Engineer: The target is peptide methionine sulfoxide reductase MsrB, an enzyme that repairs oxidized methionine. Its site consists mostly of loops, with some residues from strands, and the binder is a 90-residue helical minibinder.

The target sequence is MARSSEEWKDKVKDKLDANQMNVCFGAGTEPPFTGKYWDHHEKGHYECTVCGQNLFDSNTKYDSGSGWPSFYDVVEKSNLKLEEDLSLGMRRVEVLCSNCGSHLGHVFEDGPQPTGLRYCINSASLQFVAEDGTRDEAEGGEGQEDTTSEGGQGSGGEY

The starting design is QRRREYILAVYLLKKAKYFPLMEEVIEESLDDEELRRDFEEFNEAVKKRDSARIHRLFKRIEERLGRKFLERGGSEEELKRFEKLPYLDQ

The predicted pose of the binder on its target:
Amino acid sequence: MARSSEEWKDKVKDKLDANQMNVCFGAGTEPPFTGKYWDHHEKGHYECTVCGQNLFDSNTKYDSGSGWPSFYDVVEKSNLKLEEDLSLGMRRVEVLCSNCGSHLGHVFEDGPQPTGLRYCINSASLQFVAEDGTRDEAEGGEGQEDTTSEGGQGSGGEY
Amino acid sequence: QRRREYILAVYLLKKAKYFPLMEEVIEESLDDEELRRDFEEFNEAVKKRDSARIHRLFKRIEERLGRKFLERGGSEEELKRFEKLPYLDQ
Repeated sequence: MARSSEEWKDKVKDKLDANQMNVCFGAGTEPPFTGKYWDHHEKGHYECTVCGQNLFDSNTKYDSGSGWPSFYDVVEKSNLKLEEDLSLGMRRVEVLCSNCGSHLGHVFEDGPQPTGLRYCINSASLQFVAEDGTRDEAEGGEGQEDTTSEGGQGSGGEY
Repeated sequence: QRRREYILAVYLLKKAKYFPLMEEVIEESLDDEELRRDFEEFNEAVKKRDSARIHRLFKRIEERLGRKFLERGGSEEELKRFEKLPYLDQ
């Protein structure tokens, strides 16, 4: 069996801030327009910030007019887990990272062609990687790394 | 109405659907000169895509609404529950 949600939580608790922890493991939602990526337009891809699984390509990102990053497609359907969410008196479809179970956001059917879908995702659940492999740093991490492997196979430990 | 003019107020009022005192506080704040101006500046910051200013204004508005909620006799426990609720449009 893959690593449990509690094991992932322990692994990243010293790397993620309180907002990221609340979103990823508490199913919280970052306030609209406050995250790093709602107005982000660089070419690259977005990984799960907990486990590093590739989730969304910049080519599917679009401006939905909402305060959260929106994508009309996922890089691979099996990289997401979808669950019915009946909270708050609404029926929504929750989007989770299939590898670590991190809460990402929700998916709606009001998106653009070709899919008609809107994956409305918290920036707090994502880590952007540019086409040249550069990662935006959360804080003053230098990125000075020697020959040490970036976490081997799988997710996490990139720094 | 003025409520629809303020992008953040729309999100907050939806979140406050089951928090009637907070809903009242938010609605009253749209007529309060100080907070109404904060909501207006939030709109402008979004329009200009000024992420740092958006973050600062959100925290200021949240703190001021929380203070008003407590002054109106709201409980700290209920305020904490409101602040932790997900936003409905996500």

Analyst: Every structure and outcome here is a computed prediction, with no lab measurement behind it. Each variant is compared with the working design, meaning the best one so far.

Engineer: Is binding preserved with arginine in place of the binder's Lys17?

Analyst: Preserved and improved, in the prediction. The lysine, in a loop, has no lasting contact with the target, whereas arginine hydrogen-bonds to the backbone of target Leu88. Its longer reach and extra donors probably make that possible. Binder Arg49 also gains contact with target Trp38, while binder Tyr18 leaves target Leu88. Arg17 joins the working design.

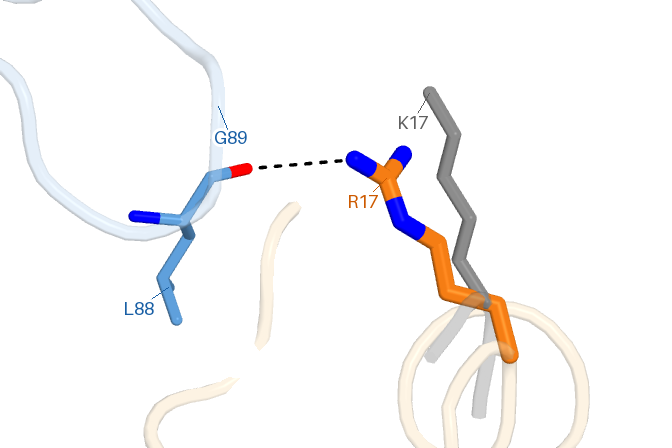
Arginine (orange) in place of binder Lys17 (gray), with target Leu88 and Gly89 in blue. In every panel, a dashed line is a polar contact in that particular model; some don't hold up in repeat predictions, and the text doesn't count them.

Engineer: How does valine in place of Tyr87 look for binding?

Analyst: Very poor; predicted binding deteriorates sharply. This loop tyrosine lies against target Thr29, Glu30, Pro31, Pro32 and Trp68, a surface that a small branched side chain presumably cannot span. The variant cannot be placed reliably on the target, so its contacts are unknown.

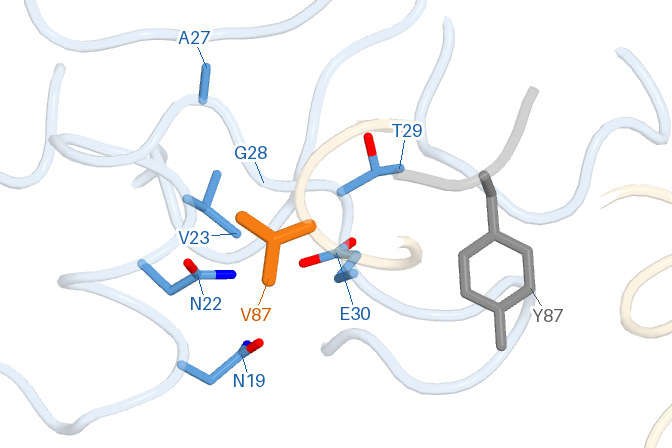
Valine in place of Tyr87, overlaid on the earlier design's pose, with target residues including Ala27, Thr29 and Glu30.

Engineer: Does tryptophan in place of Gln90 make the binder stick better?

Analyst: No, it makes predicted binding worse. The binder's terminal glutamine rests against target Thr29, Trp68 and Cys120 and hydrogen-bonds to Asn122, while its backbone bonds to target Arg92 and His106. Tryptophan trades all that for a backbone hydrogen bond to target Arg118, and binder Tyr11 loses target Phe33. The indole seems too bulky for this spot.

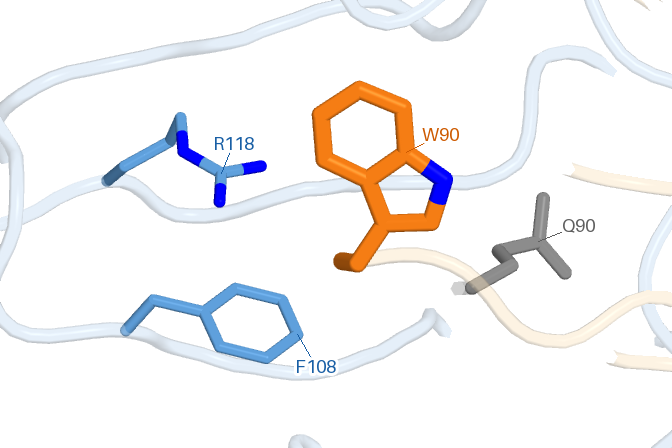
Tryptophan in place of Gln90, with the old binder overlaid on the new pose and target Phe108 and Arg118 drawn.

Engineer: With lysine in place of Phe58, is binding stronger or weaker?

Analyst: Far weaker, as modelled. From helix 4, the phenylalanine covers target Pro31 and Thr34. No trustworthy arrangement emerges with lysine. Aromatic rings sit well against proline, and a flexible, charged chain is probably a poor substitute.

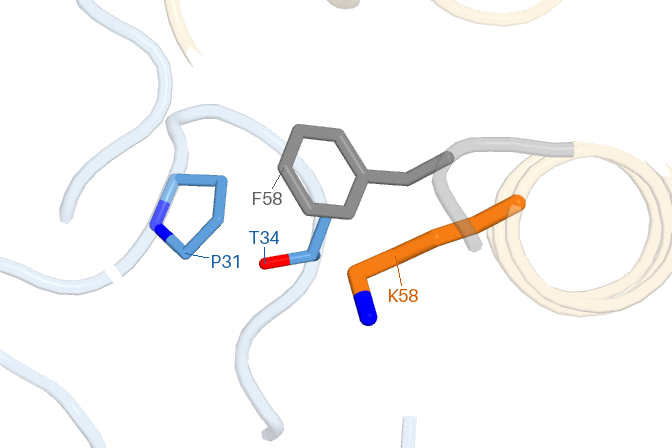
Lysine in place of Phe58, with target Pro31 and Thr34.

Engineer: Does binding hold up with arginine in place of Glu23?

Analyst: Yes, predicted binding is essentially preserved. Neither residue keeps contact with the target from this position in helix 2. Binder Tyr11 shifts its hydrogen bond from the backbone of target Ser66 to that of Gly67, and binder Pro86 meets target Leu88. With no clear gain, the working design keeps Glu23.

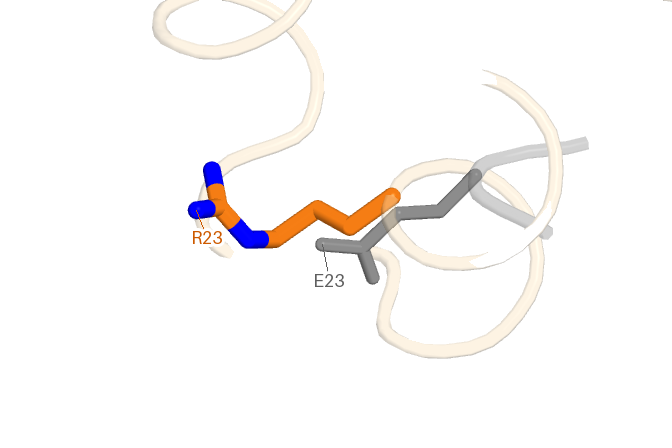
Arginine in place of Glu23, with no target residue near enough to draw.

Engineer: What is the outlook for isoleucine in place of Phe42?

Analyst: Poor; computed binding declines. The phenylalanine in helix 3 presses against target Phe33, and isoleucine fails to maintain that contact. Both are hydrophobic, so the ring's reach and flat shape probably matter.

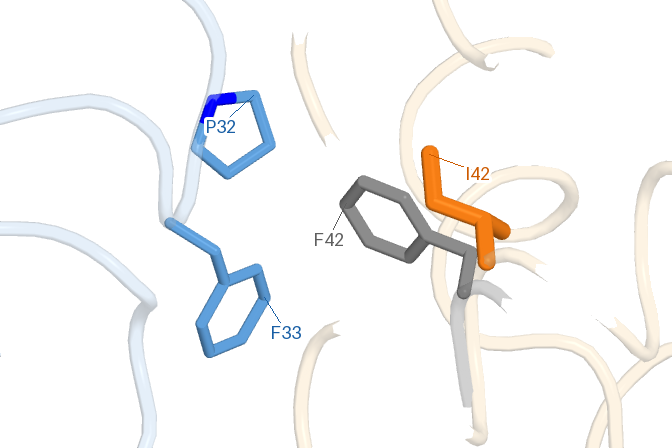
Isoleucine in place of Phe42, with target Pro32 and Phe33.

Engineer: Does phenylalanine in place of Tyr11 tighten the binder's hold?

Analyst: No, binding is predicted to worsen. The ring, on helix 1, still lies against target Pro32, Phe33 and Trp68, but without the hydroxyl it cannot hydrogen-bond to the backbone of target Ser66. That loss is the likely cause, and a new contact between binder Val46 and target Trp38 does not make up for it.

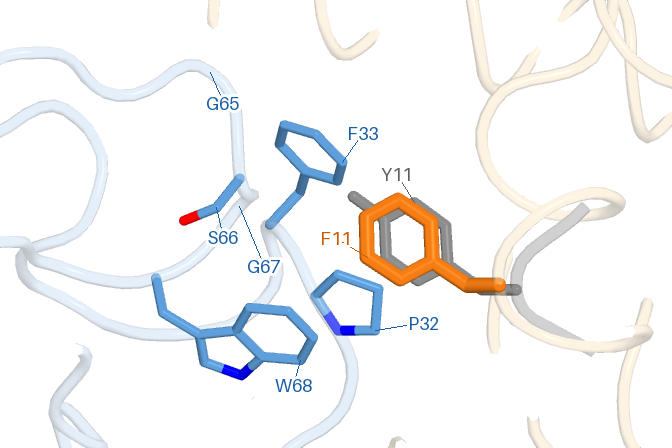
Phenylalanine in place of Tyr11, with target residues including Pro32, Phe33, Ser66 and Trp68.

Engineer: Stronger or weaker with arginine in place of Ile7?

Analyst: Weaker, by prediction. Either side chain reaches target Phe33 from helix 1, but in the variant binder Arg49 loses target Trp38. A charge may be unwelcome in the hydrophobic cluster around Phe33, although the contacts alone do not establish that.

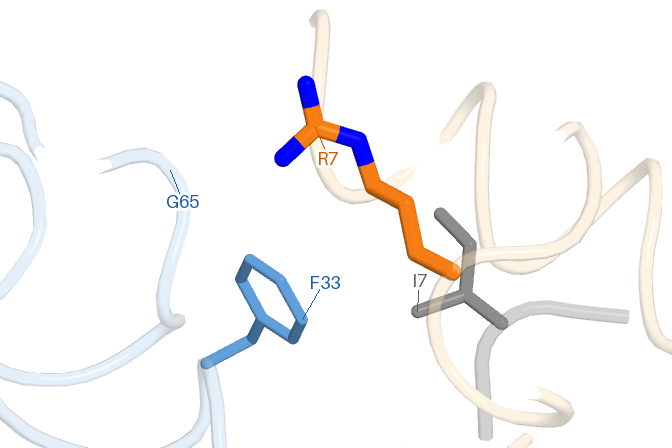
Arginine in place of Ile7, with target Phe33 and Gly65.

Engineer: Is binding retained with histidine in place of Tyr87?

Analyst: No, predicted binding is greatly reduced. As with valine, the binder has no dependable placement. Histidine is aromatic but smaller and more polar, so both results suggest that the target's Thr29 to Pro32 stretch and Trp68 need a side chain as broad as tyrosine.

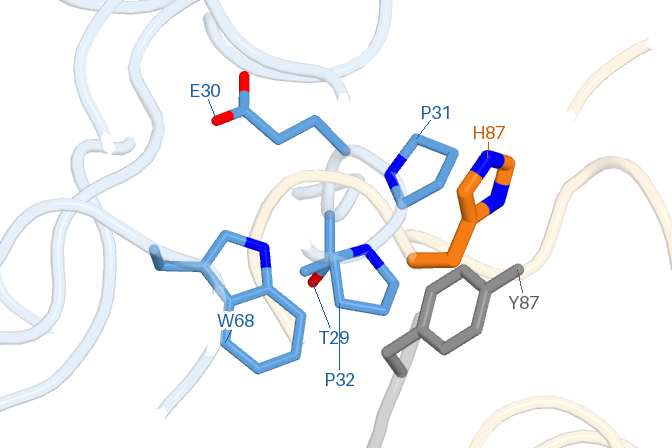
Histidine in place of Tyr87, overlaid on the earlier design's pose, with target Thr29 through Pro32 and Trp68.

Engineer: How does proline in place of Gln90 fare?

Analyst: Poorly; modelled binding falls. Proline keeps target Thr29 and Trp68 and the backbone hydrogen bond to His106, but loses Cys120 and the bonds to Arg92 and Asn122. Taken with tryptophan, this suggests that the position suits a slender side chain with a polar tip.

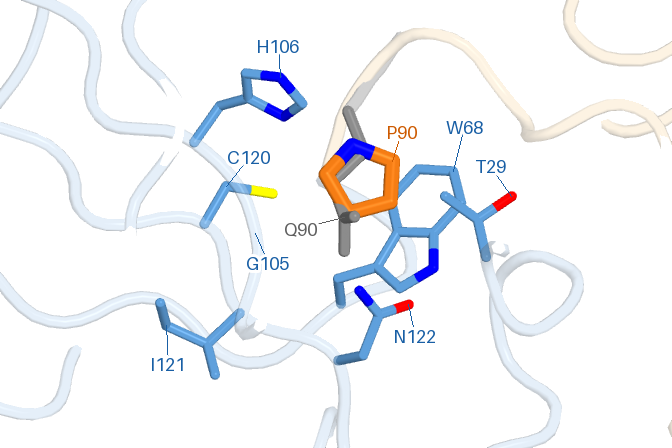
Proline in place of Gln90, with target residues including Thr29, Trp68, His106, Cys120 and Asn122.

Engineer: Does alanine in place of Ile54 help the binder stick?

Analyst: Yes, it improves predicted binding. The isoleucine in helix 4 leans on target Phe33 and Thr34, which alanine only grazes. However, binder Leu8 now meets target Pro32, binder Val46 meets target Trp38, and binder Ser51 meets target Thr34, which binder Phe58 releases. Removing bulk may let the surrounding helices settle against the target loop. Ala54 is carried forward.

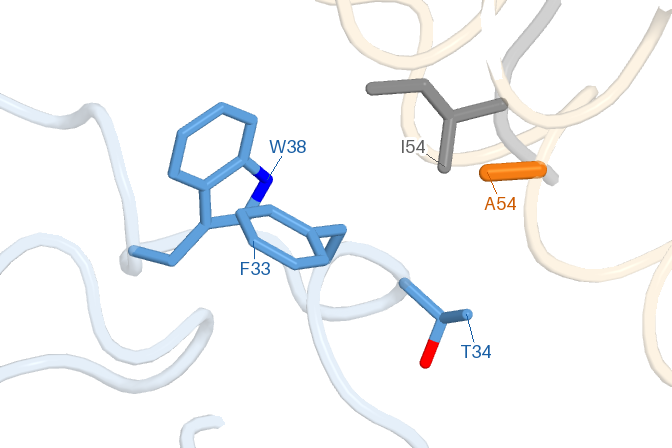
Alanine in place of Ile54, with target Phe33, Thr34 and Trp38.

Engineer: Which word fits binding with alanine in place of Phe42, stronger or weaker?

Analyst: Weaker, and by a large predicted margin. In the working design, Phe42 now touches target Thr34 as well as Phe33, and alanine holds neither. Binder Leu8 and Val46 also lose their newly gained contacts, so the ring appears to support the packing around it.

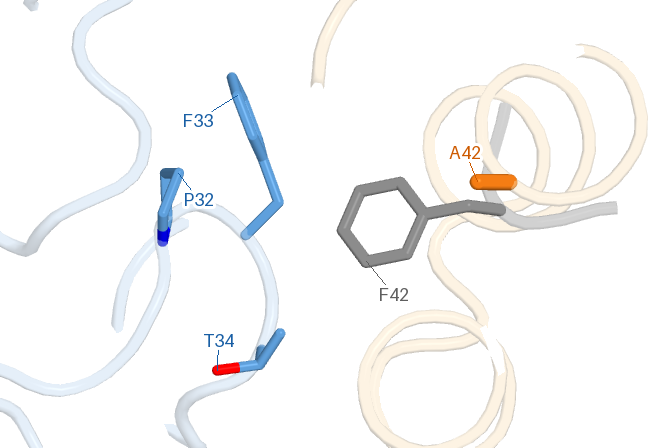
Alanine in place of Phe42, with target Pro32, Phe33 and Thr34.

Engineer: Is binding preserved with asparagine in place of Phe42?

Analyst: No, it is expected to drop steeply. The same contacts disappear as with alanine, including those of binder Leu8 and Val46. A short polar amide apparently cannot replace the ring against target Phe33 and Thr34.

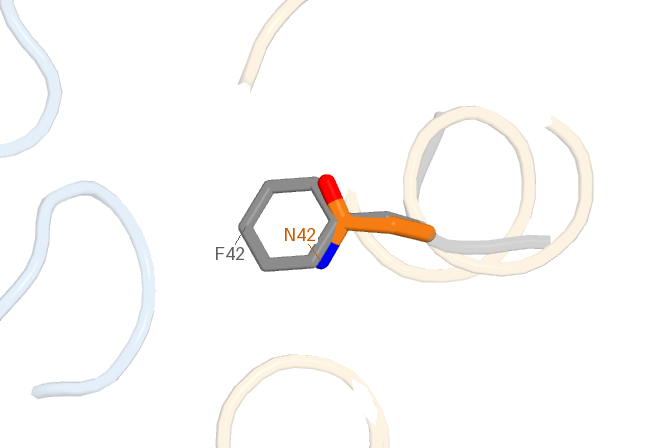
Asparagine in place of Phe42, with the old binder overlaid on the new pose and no target residue near enough to draw.

Engineer: How does proline in place of the binder's Leu88 look?

Analyst: Promising: computed binding improves. In the working design this loop leucine contacts target Met90, while proline contacts both Met90 and the target's own Leu88. Proline also restricts the backbone, which may steady the tail bearing Tyr87 and Gln90. Pro88 enters the working design.

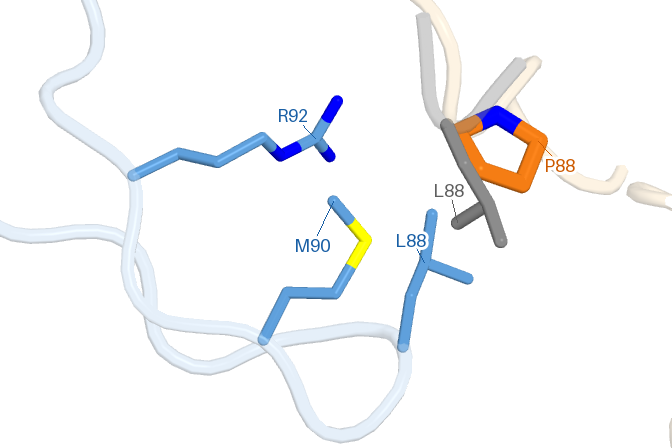
Proline in place of binder Leu88, with target Leu88, Met90 and Arg92.

Engineer: On this working design, does arginine in place of Glu23 make the binder stick better?

Analyst: Yes, this time predicted binding improves. Neither residue has a stable target contact, and binder Leu85 loses target Leu88, so the contacts do not explain the gain. The substitution was neutral earlier, which suggests that its effect depends on the rest of the binder. Arg23 is kept.

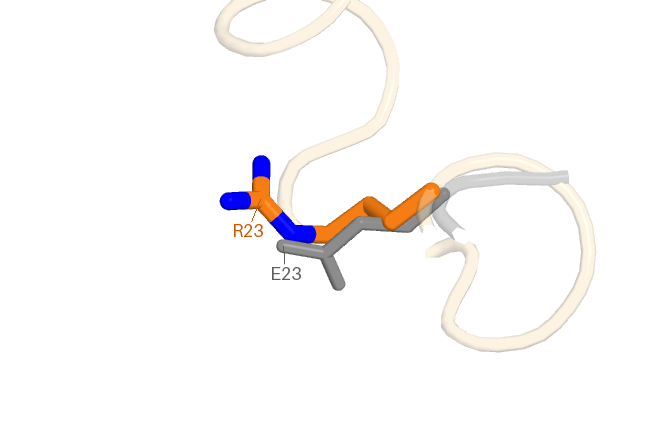
Arginine in place of Glu23, with no target residue close enough to show.

Engineer: Is binding stronger or weaker with methionine in place of Phe42?

Analyst: Much weaker, according to the prediction. Methionine does not sustain the ring's contacts with target Phe33 and Thr34. Binder Tyr11 also loses its hydrogen bond to target Ser66, and binder Ser51 slips off target Thr34. Even a long hydrophobic chain seems unable to stand in for the rigid aromatic face, so Phe42 stays.

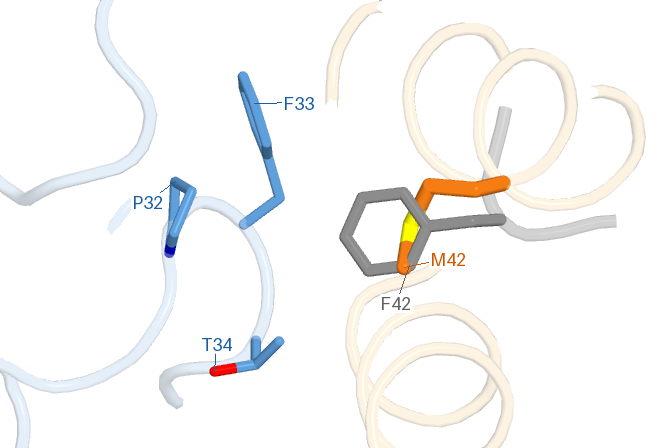
Methionine in place of Phe42, with target Pro32, Phe33 and Thr34.

Engineer: Which design comes out best overall?

Analyst: The one with arginine in place of both Lys17 and Glu23, alanine in place of Ile54 and proline in place of Leu88. It is predicted to bind far better than the starting design, and its interface is modelled with confidence.

Its sequence is QRRREYILAVYLLKKARYFPLMREVIEESLDDEELRRDFEEFNEAVKKRDSARAHRLFKRIEERLGRKFLERGGSEEELKRFEKLPYPDQ

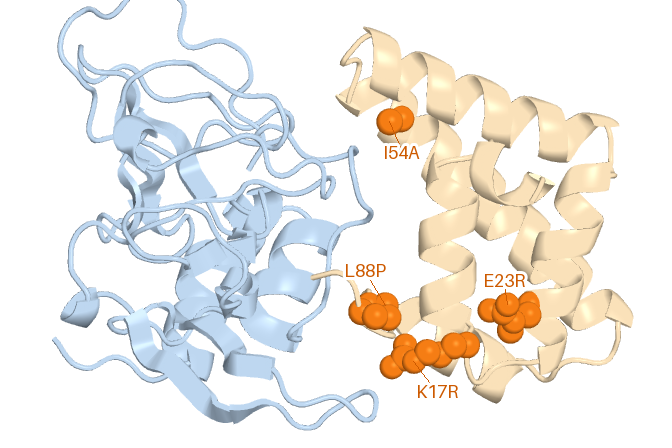
The whole final complex, with the target pale blue, the binder pale orange and the side chains that differ from the start as orange spheres.

Engineer: What does this target want from a binder?

Analyst: The predictions favor large aromatic side chains around the target loop from Thr29 to Thr34. Binder Phe42 covers target Phe33 and Thr34, binder Phe58 covers target Pro31, and binder Tyr87 spans target Thr29 to Pro32 and Trp68. Replacing these rings brings the largest predicted losses.

They also favor well-placed polar groups: tyrosine at binder position 11 for the backbone of target Ser66, glutamine at 90 for target Asn122, and arginine at 17 for the backbone of target Leu88. Elsewhere on the binder they prefer hydrophobic isoleucine at 7, small alanine at 54 and proline at 88. Arginine at 23 helps only in the later design, for unclear reasons.

The changes to avoid, on these predictions, are smaller or nonaromatic side chains at 42 and 87, positive charge at 7 or 58, loss of the hydroxyl at 11, and a bulky or constrained residue at 90.